Mutating a minibinder against a DUF397 domain-containing protein

The target was a DUF397 domain-containing protein from Actinomycetes.

Target sequence: MRLSFVGIDPKSPDNGCPAVFVDEDTGDLWFQGEAVTGPEELAEVSRHSPLGSTEAVVRLPAVMKAFIMEAADGTYDRDRQGPGPHPGRG

Starting binder: GVTVEELVKRFMKSKKYKKFRKKYGVKDDKKFRKFLTKAMKKMKKLLRLSNDDVAIALEFMSRNRLIRLYKRFRKKYGSDDAFEKALRQ

In silico complex, binder last:
């Protein structure tokens, strides 16, 4: 597995930092985001498409659309590393 | 808060942009700043982003997307042979 970092939203430190990656071995997108656990929210999603037993719903902030567009149109930087635990380390 | 104009101005003073400018021989910074500001305002509107979101999008913008934006700029304001040569490397 080889993840290319596409983008991150650093605004939500208490909920983690949502992020978008491309898996270079498959071309798949990987999403890091806030898990949706509310029964009403899950019911609404399921009304459109039932959730399988191994499926989850994540919510991504609007800024992730900019990074998803880069992933989709191939403009992301291949093999780019994320900020990691020490983003200013240099 | 900070305006989109100011965010682009700060981005163009960043290490990231300076490396891009040096590597690709980017010209006409004042005109490109205005072009990039317009592009970021359009993105902000289309994607329903806040100004803080625009700052994040600029911070993590890919090199290839910045290349694409500068290509659009040169198409509008005249070709740049040094830039085109640098792209072929």
């Amino acid at each position: 597995m080889r993840l290319s970092f596409v983008g991150i939203d650093p605004k939500s430190p208490d909920n983690g930092c949502p992020a978008v990656f491309v898996d270079e071995d498959t071309g798949d997108l990987w999403f890091q985001g806030e898990a949706v656990t509310g029964p009403e929210e899950l019911a609404e999603v399921s009304r459109h498409s039932p959730l399988g037993s191994t499926e989850a719903v994540v919510r991504l902030p609007a800024v992730m659309k900019a990074f998803i567009m880069e992933a989709a149109d191939g403009t992301y930087d291949r093999d780019r590393q994320g900020p990691g635990p020490h983003p200013g380390r240099g | 808060g900070v305006t989109v104009e100011e965010l682009v101005k700060r981005f163009m003073k960043s290490k990231k942009y300076k490396k891009f400018r040096k590597k690709y021989g980017v010209k006409d910074d004042k005109k490109f700043r205005k072009f990039l500001t317009k592009a970021m305002k359009k993105m902000k509107k289309l994607l329903r982003l806040s100004n803080d979101d625009v700052a994040i999008a600029l911070e993590f913008m890919s090199r290839n997307r910045l290349i694409r934006l500068y290509k659009r700029f040169r198409k509008k304001y005249g070709s740049d042979d040094a830039f085109e040569k640098a792209l072929r490397q």

Every structure and every effect on binding described here was computed, not measured.

The first step made the binder mutations Asp53Asn, Ala57Met and Phe60Tyr, and it ranked worse than the starting design, which remained the baseline. Asp53 had formed a salt bridge with target Lys11, while Phe60 had nestled among target Phe5, Ile8, Pro10 and Phe67. The variant could not be placed reliably. Removing a charge, enlarging Ala57 or adding a hydroxyl in a nonpolar patch could each have contributed.

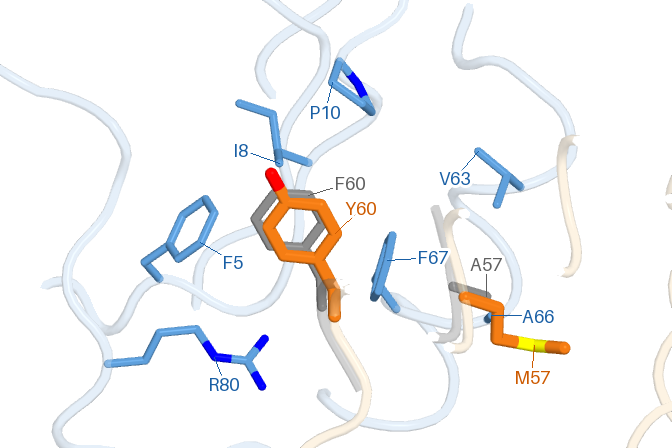
Phe60Tyr and Ala57Met, with old side chains in gray, new ones in orange, and target residues including Phe5, Ile8 and Phe67 in blue. In every panel, a dashed line is a polar contact in that particular model; the discussion ignores those that don't recur across predictions.

Glu59Gln, Phe60Ile and Asn64Leu came next and were predicted to impair binding. No dependable binding mode emerged. Isoleucine probably covers less of the nonpolar patch than a phenyl ring, and leucine cannot make the hydrogen bond that Asn64, in helix 5, had donated to the backbone of target Tyr76.

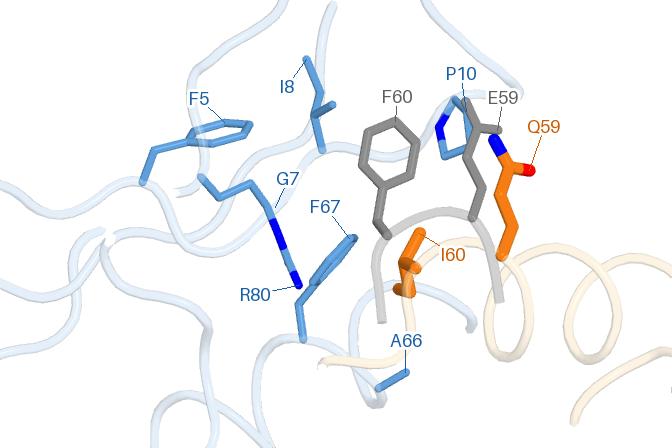
Phe60Ile and Glu59Gln with target Phe5, Ile8, Pro10 and Phe67.

Asp52Glu and Ala55Gly, both in helix 4, were computed to be favorable and became the new baseline. Asp52 had only grazed target Lys11, whereas Glu52 lay against it. Glutamate's extra methylene may help an acidic side chain reach this lysine. Position 55 made no lasting contact in either form, but the two mutations were not separated.

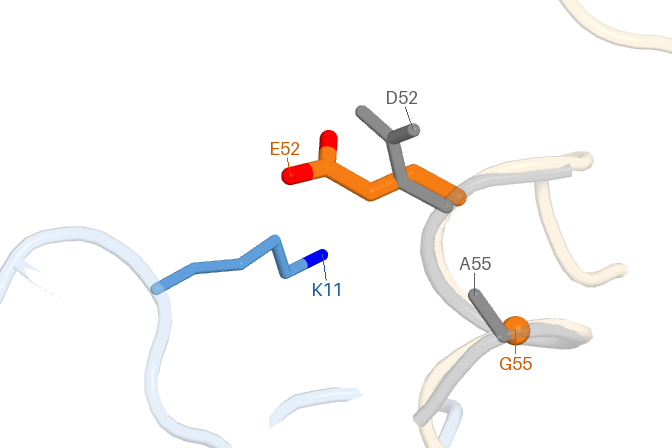
Asp52Glu and Ala55Gly with target Lys11.

With Phe60Asn, Arg65Lys and Arg68Lys, predicted affinity fell. Asn60 still touched target Phe67 but lost the rest of the nonpolar patch and the backbone hydrogen bond to target Arg80. In helix 5, position 68 gave up its salt bridge to target Asp73, and the binder's new Lys65 took it over. That exchange apparently did not offset the losses.

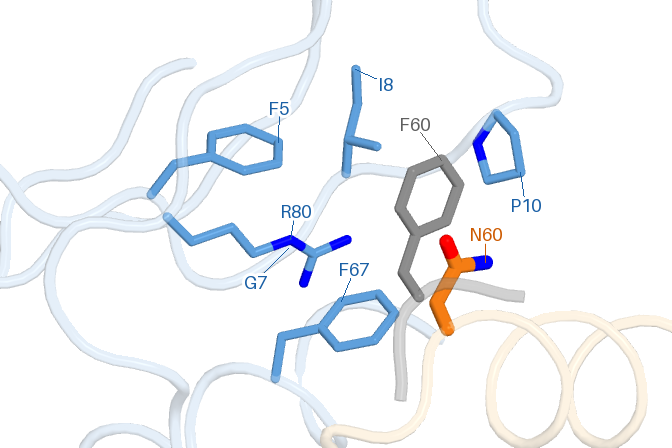
Phe60Asn with target Phe5, Ile8, Pro10, Phe67 and Arg80.

A step combining Leu49Glu, Glu59Tyr and Ser62Pro ranked far worse, and its position on the target was uncertain. Leu49, in a loop, had rested on target Ala62, an unpromising partner for a carboxylate. Ser62, in the next loop, had hydrogen bonded to target Glu70 through its backbone and also to the backbone of target Thr75. Proline has neither an amide hydrogen nor a hydroxyl, so it probably could not keep those bonds.

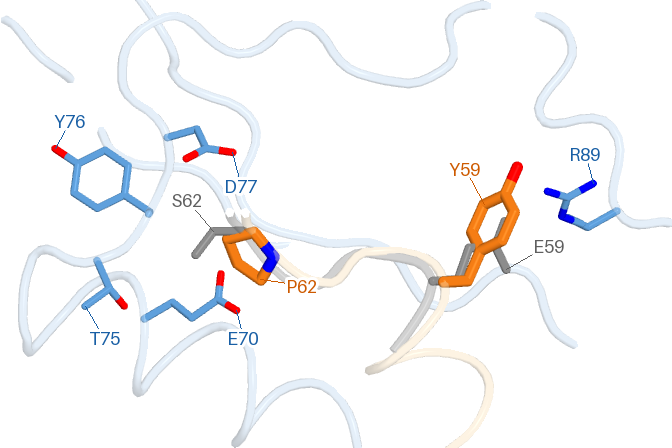
Ser62Pro and Glu59Tyr overlaid on the baseline pose, with target Glu70, Thr75, Tyr76 and Arg89.

Gly55Ala, Phe60Asn and Arg68Lys were expected to reduce affinity. This time Asn60 kept the backbone bond to target Arg80, yet it again missed target Phe5, Ile8 and Pro10, and Lys68 again failed to form the bridge to target Asp73. The restored Ala55 stayed out of the interface. Preserving the backbone bond therefore seemed insufficient when these side-chain contacts were lost.

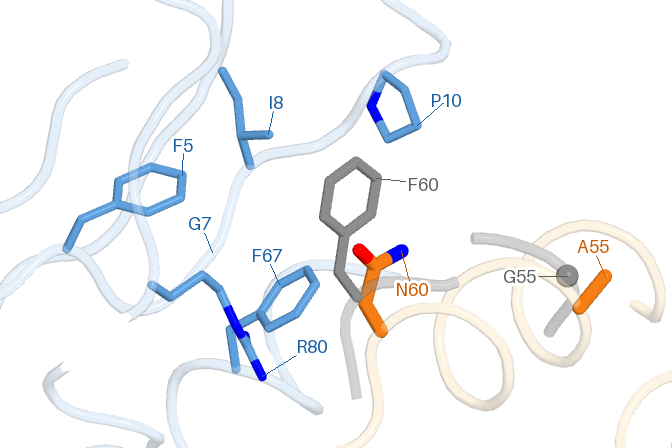
Phe60Asn and Gly55Ala with target Phe5, Ile8, Pro10 and Phe67.

The pair Leu49Tyr and Glu59Arg was computed to be strongly unfavorable, with no trustworthy model of the complex. Tyrosine may be too bulky for the place leucine occupied against target Ala62. Glu59 had only brushed target Arg89, though an arginine there could also bring like charges together.

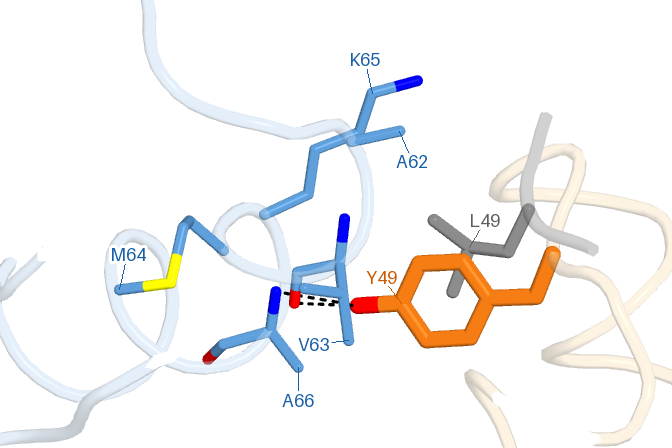
Leu49Tyr with target Ala62, Val63, Lys65 and Ala66.

Predicted affinity fell sharply with Asp53Tyr, Ser62Glu and Arg63Val.

Hold that result against the old contacts, since the new ones could not be established. Tyrosine at 53 removed the charge that had paired with target Lys11. Glutamate at 62 would put a longer, acidic side chain in a hydrogen-bonded loop near target Glu70. Arg63 had bonded to target Asp77 through its backbone, making valine's role harder to judge.

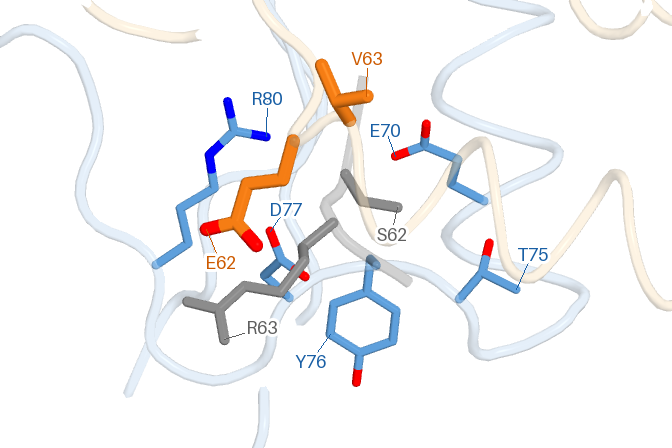
Ser62Glu and Arg63Val overlaid on the baseline pose, with target Glu70, Thr75, Tyr76 and Asp77.

Glu59Gln with Met61Tyr ranked worse. Gln59 lost a faint contact with target Arg89, and loop residue 61 only skimmed target Glu70 before and after. Elsewhere, binder Arg65 gained a salt bridge to target Asp73 and a hydrogen bond to target Thr75, while Phe60 slipped off target Pro10. The disturbed packing may have outweighed the new polar contacts.

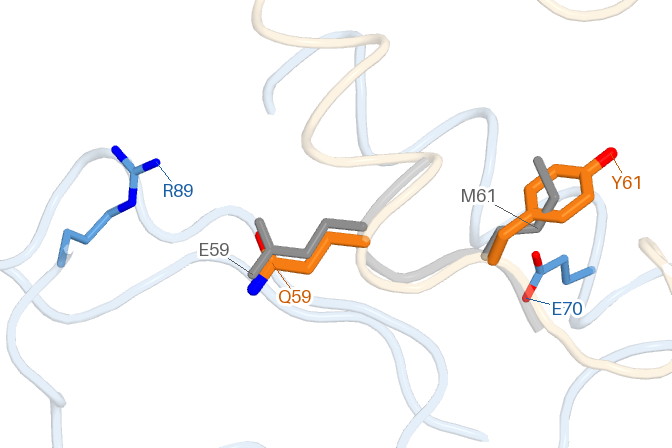
Glu59Gln and Met61Tyr with target Glu70 and Arg89.

Met12Phe, Phe60Asn and Arg68Lys were together predicted to impair binding. Position 12, in helix 1, did not engage the target. Asn60 again retained only target Phe67 from the nonpolar patch, and Lys68 leaned on target Thr75 while binder Arg65 picked up target Asp73. Phe60Asn and Arg68Lys had now recurred in several unfavorable combinations, but always together, so their separate costs were unknown.

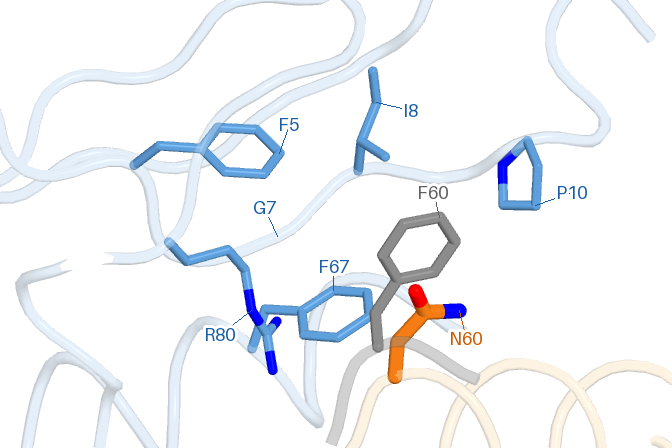
Phe60Asn with target Phe5, Ile8, Pro10 and Phe67.

After Lys9Glu, Ala39Glu and Arg65His, predicted affinity rose, and all three entered the baseline. Arg65 had simply lain against target Glu70, whereas His65 kept that contact and added a hydrogen bond. The compact imidazole may present its donor at a more suitable distance. Positions 9 and 39 had no stable target contacts, but their mutations made the binder less positive, and binder Arg48 no longer sat close to the like-charged target Lys65. Any of these changes might have helped.

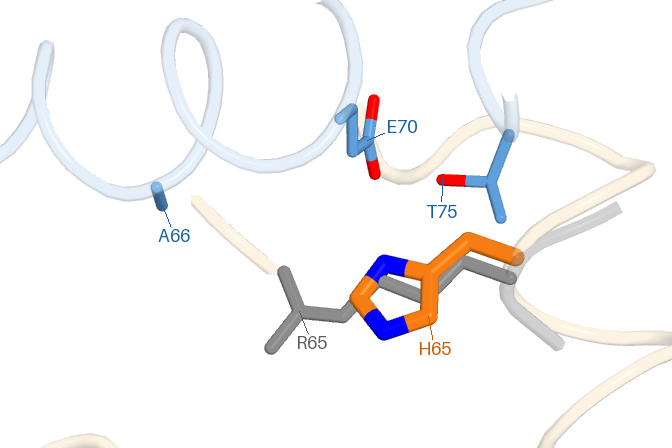
Arg65His with target Ala66, Glu70 and Thr75.

Met61Asn and Arg68Leu were expected to reduce affinity greatly, and the variant had no well-defined placement. Met61 had been marginal at the interface, but Arg68 had formed a salt bridge with target Asp73 and rested on target Thr75. Losing that long, charged side chain is a plausible cause, although a change in the loop at 61 cannot be excluded.

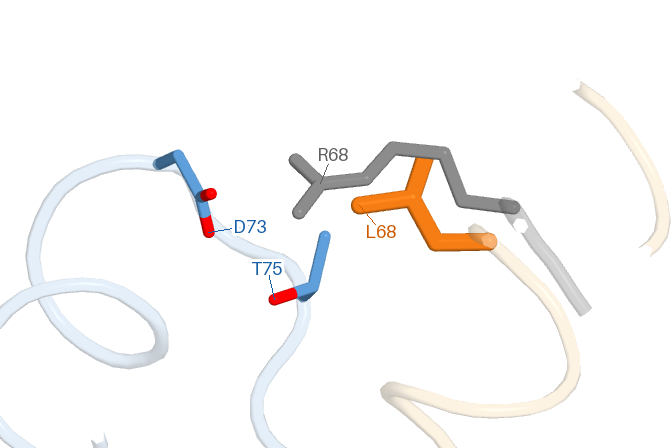
Arg68Leu overlaid on the baseline pose, with target Asp73 and Thr75.

The next step, Leu7Ile, Arg63Lys and Arg72Glu, ranked better and was carried forward as the baseline. Lys63 kept the hydrogen bond to target Asp77, which uses the binder's backbone and so does not require arginine. Positions 7 and 72 had no persistent target contacts before or after. The contacts do not explain this gain.

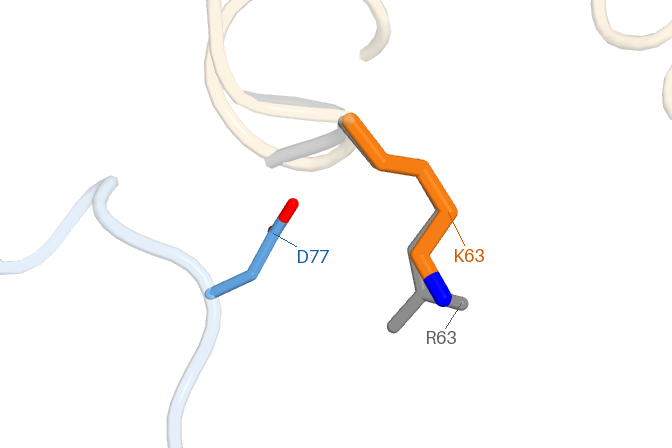
Arg63Lys with target Asp77.

Leu47Ile, Ile56Val and Ala57Leu were computed to be strongly unfavorable. In helix 3, Ile47 still met target Lys65 and Ala66 but no longer reached target Met69. The shorter Val56 lost target Asp9 and Lys11 while gaining Phe67, and Leu57 pressed on target Ala66. Binder Met43 and Leu49 also gained contacts. All three mutations preserved nonpolar character, which suggests that shape matters on this surface as well as hydrophobicity.

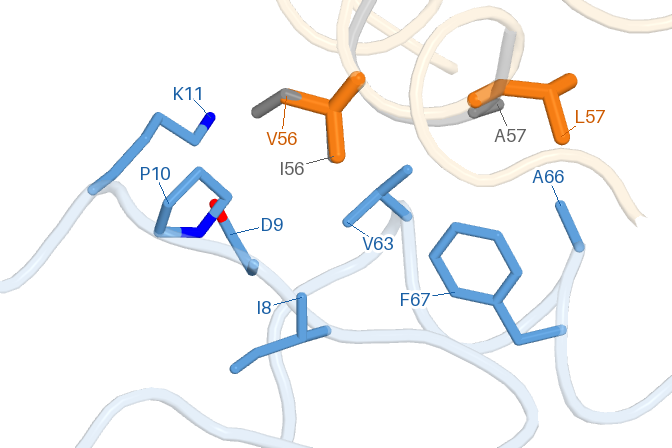
Ile56Val and Ala57Leu with target Asp9, Pro10, Lys11, Val63, Ala66 and Phe67.

The variant with Arg48Lys, Glu52Arg and Ala57Arg ranked far worse. Arg52 formed a salt bridge with target Asp9 and Arg57 formed one with target Glu70, while Lys48 had no regular partner. However, Asp53 and Ile56 both lost target Lys11, and His65 stopped lying against target Glu70. The new bridges seem to have displaced a better arrangement.

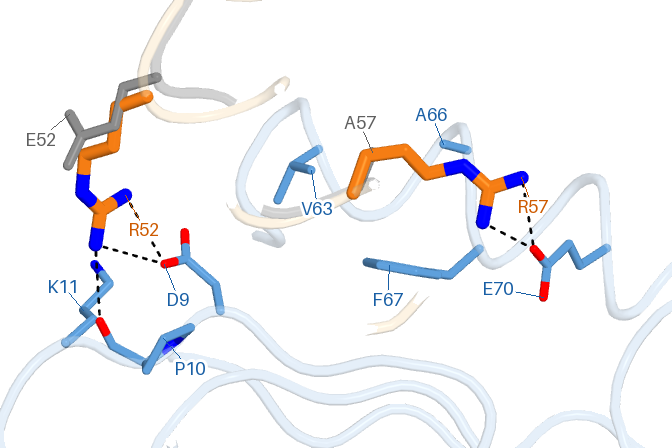
Ala57Arg and Glu52Arg with target Asp9, Lys11, Phe67 and Glu70.

Ile56Val, Phe60Asp and Arg68Met were predicted to impair binding severely, and no reliable complex was obtained. Aspartate would place a charge in the nonpolar patch that had held Phe60, where shedding its water is likely to be costly. Valine shortened a neighboring packing residue, and neutral methionine could not replace the salt bridge to target Asp73.

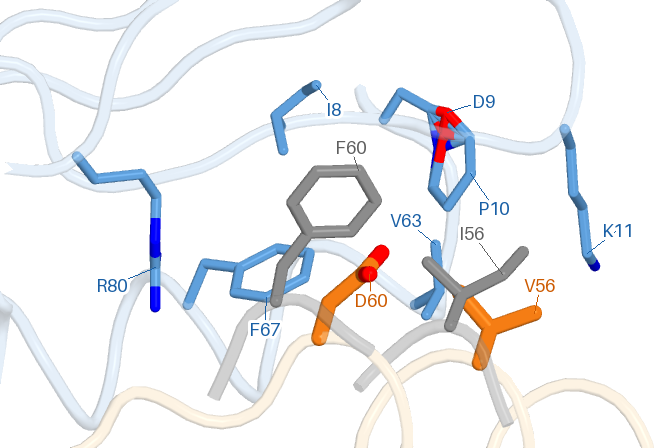
Phe60Asp and Ile56Val with target Ile8, Pro10, Val63 and Phe67.

With Arg48Leu and Glu52Asp, predicted affinity fell steeply. Loop residue 48 remained at the fringe near target Ala62 and lost a faint contact with target Lys65. Asp52 still lay against target Lys11, and Ile56 gained target Phe67. The direction agreed with the earlier step that introduced Glu52, but these small contact changes do not account for so large a drop.

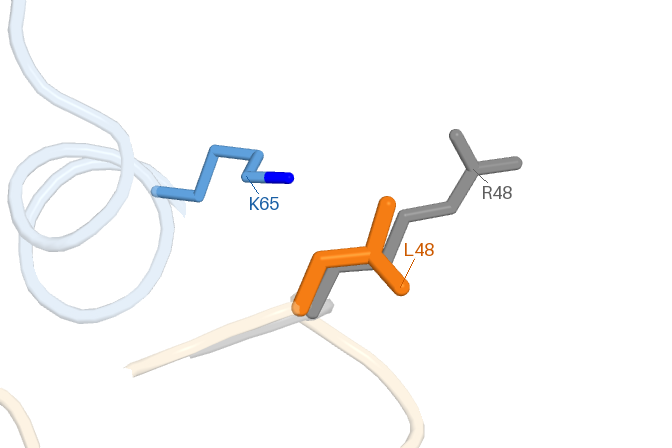
Arg48Leu with target Lys65.

Glu9Lys and Lys31Glu left predicted affinity about the same, and the baseline was retained. Neither position, in helices 1 and 3, held a contact with the target. The opposing mutations also preserved net charge, which may be why they made little difference.

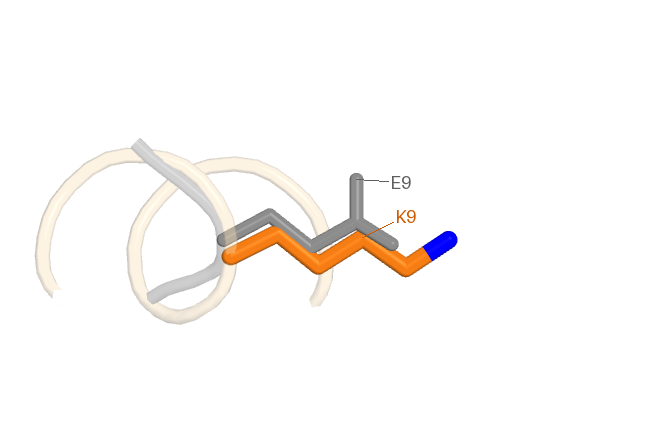
Glu9Lys, with no target residue close enough to be drawn.

The best design was the baseline set by Leu7Ile, Arg63Lys and Arg72Glu, which also carried Asp52Glu, Ala55Gly, Lys9Glu, Ala39Glu and Arg65His. It ranked far better than the starting design, and its interface was predicted with confidence.

Final binder: GVTVEEIVERFMKSKKYKKFRKKYGVKDDKKFRKFLTKEMKKMKKLLRLSNEDVGIALEFMSKNHLIRLYKEFRKKYGSDDAFEKALRQ

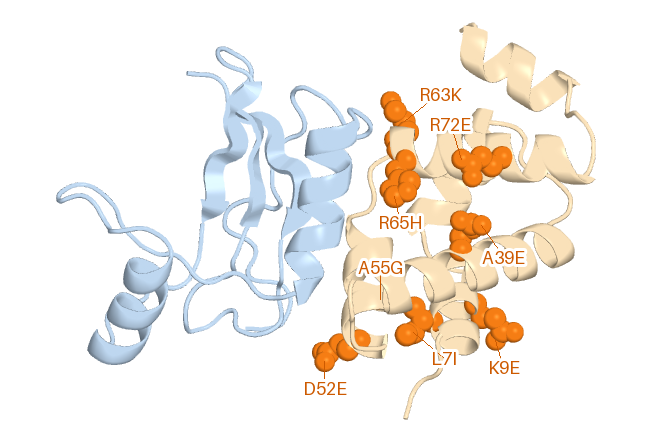
The final complex, with the target in pale blue, the binder in pale orange and side chains that differ from the start as orange spheres.

Against this target, the predictions favor a closely fitted nonpolar center. Binder Phe60 covers target Phe5, Ile8, Pro10 and Phe67, and Ile56 lies between the target's Asp9 to Lys11 loop and its Val63. Binder Leu47 and Leu49 meet the target helix from Ala62 to Met69, and position 57 stays small.

Around that center, they favor acidic binder residues at 52 and 53 beside target Lys11, serine at 62 and asparagine at 64 for hydrogen bonds to the target backbone, histidine at 65 for target Glu70, and arginine at 68 for target Asp73. Position 63 bonds through its backbone and accepted lysine in place of arginine.

Because every step combined mutations, these preferences are inferences. The predictions argue against replacing Phe60 or Arg68, reshaping the aliphatic residues at the center, enlarging Ala57, putting proline or glutamate at 62, and adding salt bridges at the expense of contacts that already fit.